The target is a DUF3037 domain-containing protein from Flavobacteriales, with the sequence: MLLYEFAIIRFVPKVEREEFINVGLLLFCKQKRELLGEVYLDESKVKLFTTEVCLEELKDHLDSFVSIAKALPNSGVIGQMEVSERFRWLAAVKSSCIQVSRPHPGQADDLDYEFKRLFNQLIL

The starting design is a helical minibinder of 70 residues: SAEYEENRRILREMFGMYMELFPIAEAVGPELFAELVALEFRLLNAKSTQQLKEHRAELKRLRARIYAAQ

The site on the target combines a nonpolar patch, formed by V77, I78, M81 and W89, with a helix bearing H61, S64, F65 and I68 and a loop running from V93 to S96. The target's charged E85 and R88 share a helix with W89. The binder meets this surface mainly through its first two helices, with further contacts from the following loop and the third helix. Every structure and outcome described here is computed, and none rests on a binding measurement.

The starting design is the first incumbent, the best design so far, on which each replacement is made and against which it is judged. Following F41T, predicted binding to the target is essentially unaltered. F41, in the binder's second helix, rests against target H61, and the much smaller threonine still reaches that residue. The aromatic ring appears dispensable, but removing it brings no advantage, so F41 stays.

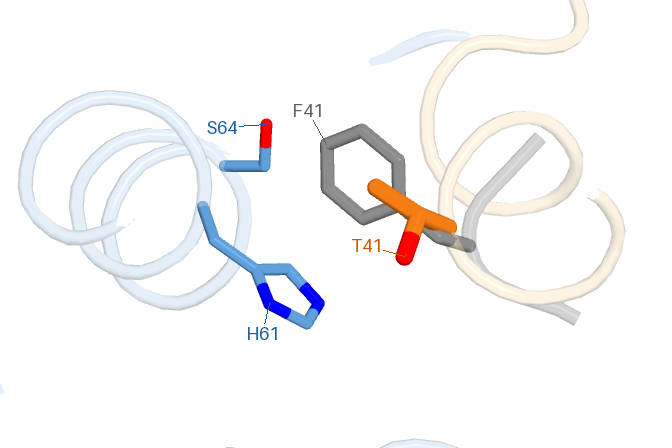
F41T beside target H61 and S64, with the old side chain in gray, the new one in orange and the target's residues in blue. Each close-up shows one of several predicted models, with close polar atoms joined by dashes; the description keeps to bonds found in a majority of the models.

Bearing F15K, the binder is predicted to hold the target with much the same strength. F15, in the first helix, lies against target W89 and A92. Lysine keeps the W89 contact, loses A92 and brings a positive charge close to target R88, while binder F41 gains a contact with target I98. The methylene groups of lysine may stand in for part of the ring. The replacement is not kept.

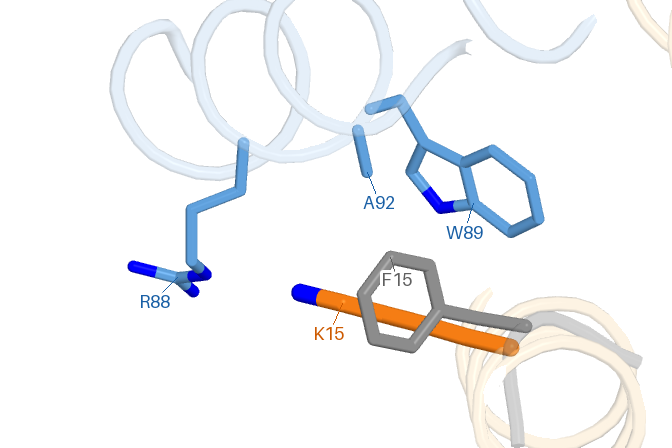
F15K, shown with target R88, W89 and A92.

With L52R, the binder is expected to bind far less tightly. L52, in the third helix, makes a nonpolar contact with target V77. The arginine variant cannot be placed reliably on the target, so its contacts are unknown. A plausible inference is that a long, charged side chain is ill suited to the space beside that valine. L52 is retained.

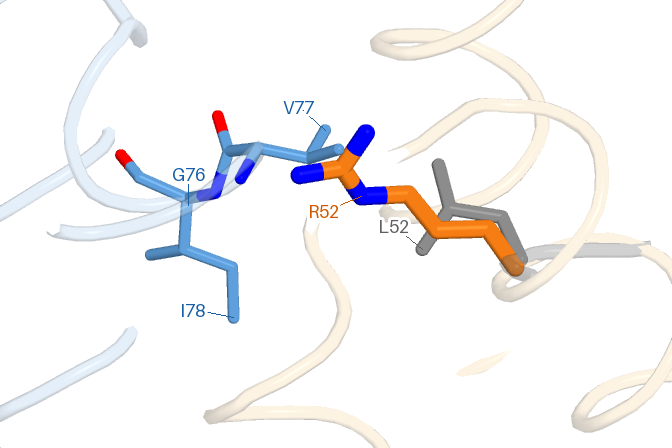
L52R laid onto the earlier design's pose, with target G76, V77 and I78.

The computed affinity of the L52Y variant is far lower than the incumbent's. Again the leucine's contact with target V77 gives way to a model with no dependable binding arrangement. Tyrosine is uncharged, so charge alone cannot account for both results at this position. Greater size and a polar tip, which tyrosine and arginine share, are likelier causes, and the incumbent stands.

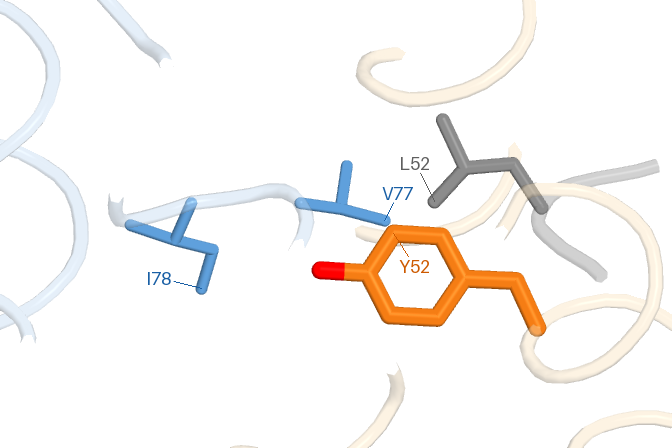
L52Y next to target V77 and I78.

The binder with L44E is comparable to the incumbent in predicted affinity. L44, in the second helix, sits against target F65 and I68. Glutamate keeps I68, gives up F65 and forms hydrogen bonds to target H61 and S64, while binder N45 loses its own bond to S64. The new polar interactions may roughly repay what is lost, and leucine remains in place.

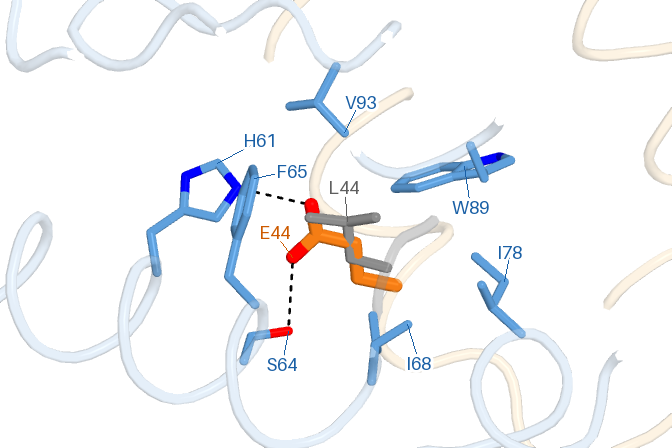
L44E among target H61, S64, F65, I68, I78, W89 and V93.

Toward this target, the N7F variant is modelled as a far worse binder than the incumbent. N7 lies in the first helix and, like L52, touches target V77. Phenylalanine might seem a natural partner for valine, yet the variant has no trustworthy placement from which to read contacts. The ring may simply be too large for the position. N7 stays.

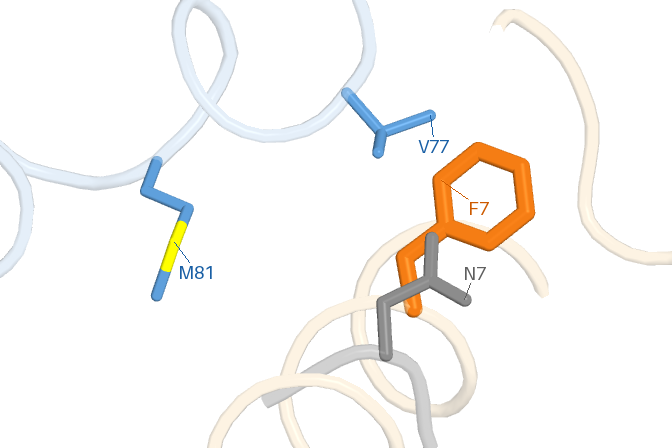
N7F, shown with target V77 and M81.

Following F15Q, computed binding is about the same. Glutamine behaves much as lysine does here: it stays against target W89 and loses A92, and binder F41 again picks up target I98. Two polar replacements are thus tolerated, which suggests that position 15 needs no ring to make an adequate contact with the tryptophan. The incumbent is unchanged.

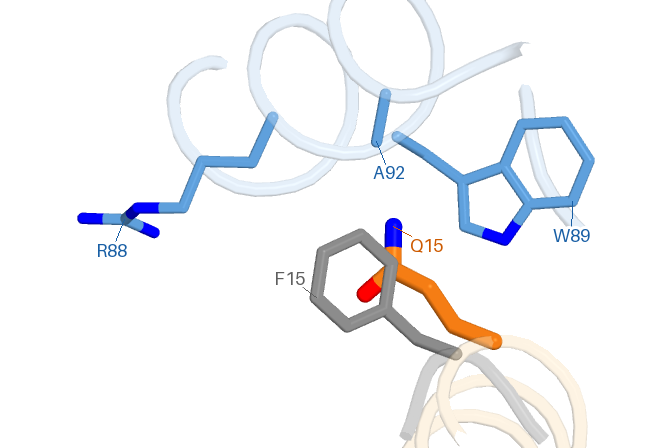
F15Q beside target R88, W89 and A92.

Bearing L43V, the binder is predicted to bind the target more strongly. Position 43, in the second helix, only grazes target I78, whether it holds leucine or valine, so the contacts do not explain the gain. A shorter side chain might let the helices settle differently, but that is conjecture. The L43V variant becomes the incumbent.

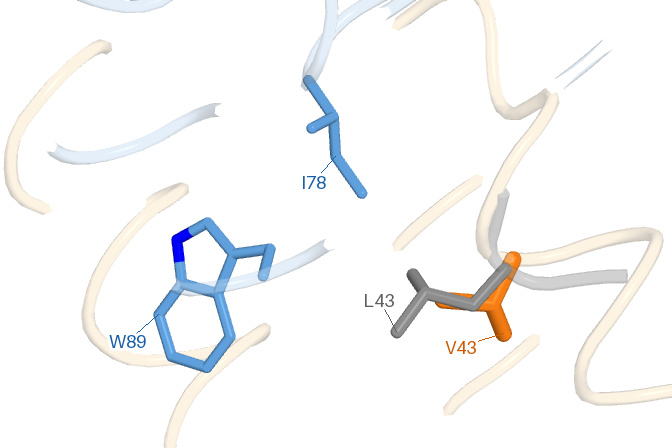
L43V, shown with target I78 and W89.

With L11W, the binder is expected to bind much less tightly. L11 projects from the first helix onto target I78, M81 and W89. Tryptophan keeps I78 and W89 but exchanges M81 for the target's charged E85 and R88. Elsewhere, binder R12 gains a salt bridge to target E85, and binder F15 and Y18 reach target R88 and W89, respectively. Added contacts need not mean a better fit, and the indole probably suits this nonpolar patch less well than leucine, which is retained.

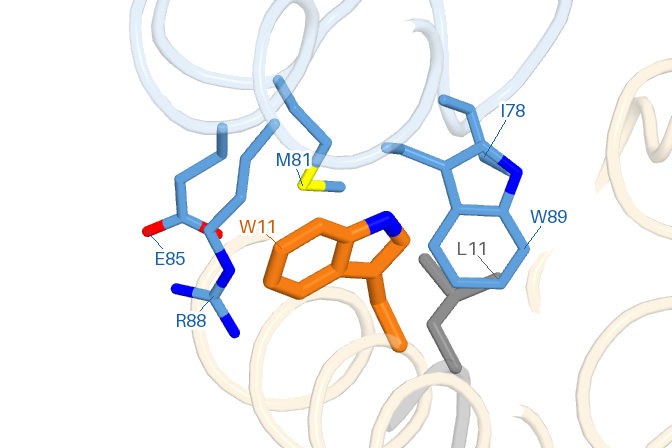
L11W among target I78, M81, E85, R88 and W89.

The predicted affinity of the N45Y variant is about equal to the incumbent's. N45, at the end of the second helix, forms a hydrogen bond with target S64. Tyrosine bonds to target H61 instead and lies along H61, S64 and I68, while binder F41 gains contacts with target C97 and I98. The site seems to have room for the ring without rewarding it, and the replacement is set aside.

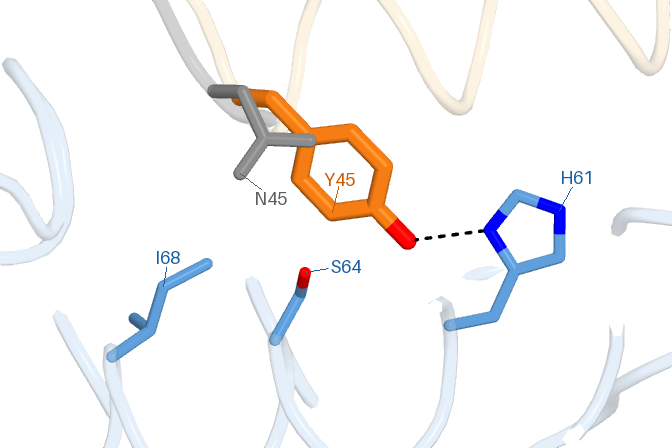
N45Y next to target H61, S64 and I68.

The binder with E40Y is predicted to be far stronger than the incumbent. E40, in the second helix, forms hydrogen bonds to the backbone of target K94 and S95. Tyrosine bonds instead to the backbone of target W89 and lays its ring against W89, A92 and V93. The likely advantage is that it covers nonpolar surface and still makes a hydrogen bond, without the cost of drawing a carboxylate out of water.

The surrounding interface adjusts as well. The salt bridge to target E85 passes from binder R8 to R12, binder M14 and F15 gain contacts with target W89 and R88, respectively, and binder L44 loses touch with target V93. The incumbent now carries L43V+E40Y.

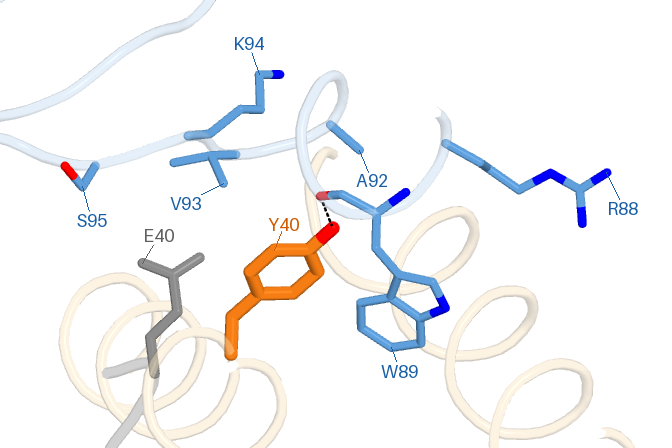
E40Y among target R88, W89, A92, V93, K94 and S95.

On this background, the F41T variant is modelled as about as good a binder as the incumbent. F41 now touches target H61, V93 and S95, whereas threonine makes only a glancing contact with H61. That so much contact can be given up without clear cost suggests, as before, that the ring contributes little. F41 is left as it is.

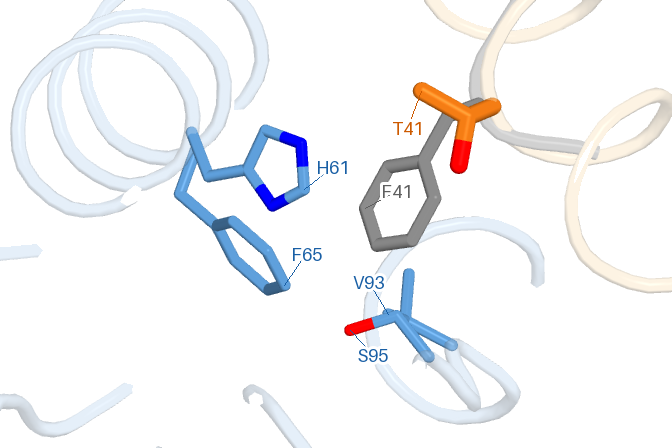
F41T, shown with target H61, F65, V93 and S95.

Following F41Q, predicted binding shows no clear change. Glutamine stays against target H61 but lacks the phenylalanine's contacts with V93 and S95, while binder F33 gains one with target K94. Position 41 apparently accepts a flexible amide as readily as a short alcohol, and the incumbent stands.

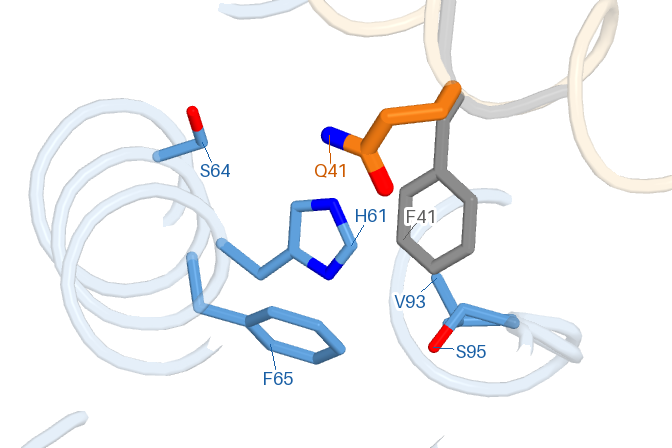
F41Q beside target H61, S64, F65, V93 and S95.

Bearing L52V, the binder has roughly unchanged computed binding strength. Valine preserves the leucine's contact with target V77. Elsewhere, binder R12 comes to lie against target E85, and binder F22 parts from target K94. Set beside the arginine and tyrosine variants, this result suggests that position 52 suits a compact aliphatic side chain, with some latitude in length. Leucine is kept.

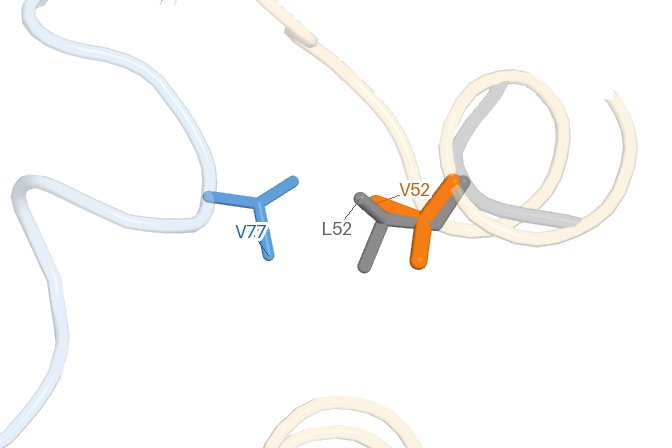
L52V next to target V77.

With F41M, the binder is expected to bind about as tightly. Methionine reaches the same target residues as phenylalanine, namely H61, V93 and S95, and binder R8 recovers its salt bridge to target E85. Preserving the ring's contacts does no more for the design than shedding some of them with threonine or glutamine, which again points to a permissive position. The replacement is not carried forward.

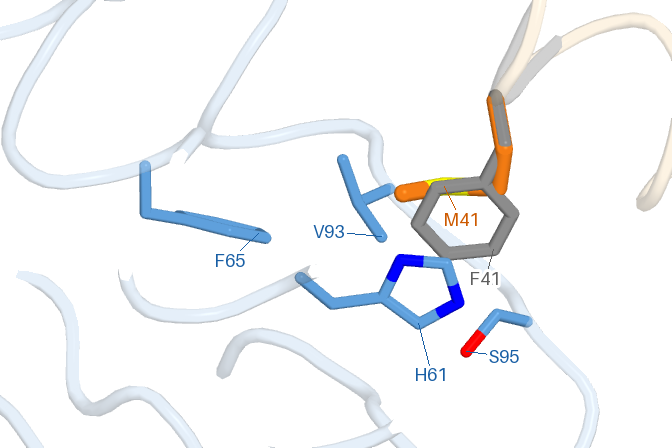
F41M, shown with target H61, F65, V93 and S95.

The computed affinity of the V37G variant is higher than the incumbent's. V37, in the second helix, rests against K94 and S95 of the target's loop, which glycine only brushes. With the side chain gone, binder F33 meets both loop residues and binder F41 gains target F65. Glycine usually costs a helix some stability, but here the removal of a branched side chain may allow a closer approach by the nearby aromatic residues. V37G joins the incumbent.

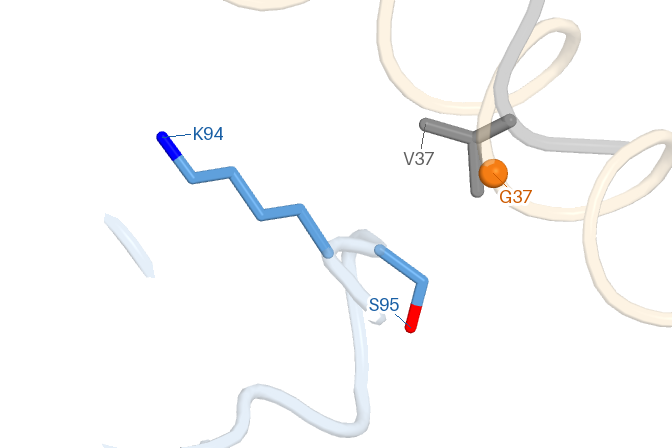
V37G beside target K94 and S95.

The binder with L11W, made on this new background, is predicted to be weaker than the incumbent. This time tryptophan keeps the leucine's partners, target I78, M81 and W89. However, binder Y4 loses target M81 and binder M14 loses target W89, and the separation of binder R12 from the like-charged target R88 does not appear to compensate. In both backgrounds the larger ring seems to be accommodated only by rearranging the contacts around it. L11 stays.

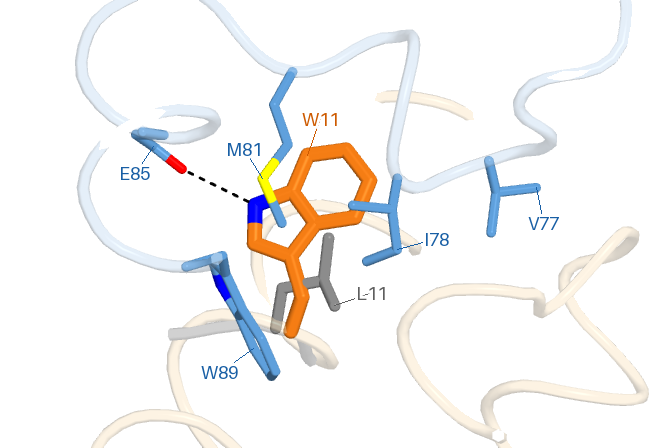
L11W among target V77, I78, M81, E85 and W89.

The best design overall carries V37G+E40Y+L43V. Its interface is modelled with confidence, and it is predicted to bind far better than the starting design. Its sequence is: SAEYEENRRILREMFGMYMELFPIAEAVGPELFAELGALYFRVLNAKSTQQLKEHRAELKRLRARIYAAQ

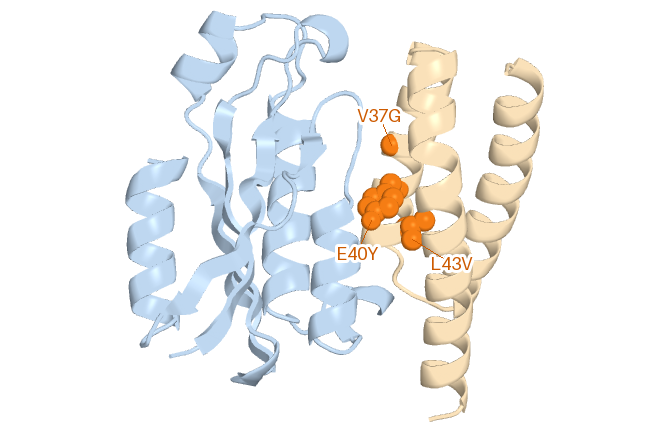
The whole final complex, with the target in pale blue, the binder in pale orange and the side chains that differ from the start as orange spheres.

The predictions favor a binder that fits nonpolar side chains closely around target W89. In the best design, binder L11, M14, F15, Y18, Y40, V43 and L44 all touch it. The largest gain comes from tyrosine at binder position 40, which joins aromatic contact to a hydrogen bond with the target's backbone. Smaller residues are favored nearby in the same helix: valine over leucine at 43, and glycine over valine at 37, opposite target K94 and S95.

Around target V77, I78 and M81, the predictions favor modest size, with asparagine at binder position 7, leucine at 11 and leucine or valine at 52. The replacements to avoid all add bulk there: phenylalanine at 7, tryptophan at 11, and arginine or tyrosine at 52. Binder positions 15, 41, 44 and 45 tolerate the alternatives tried, polar ones included, without predicted benefit. Against this target, the fit of a side chain appears to matter more than the number of residues it reaches.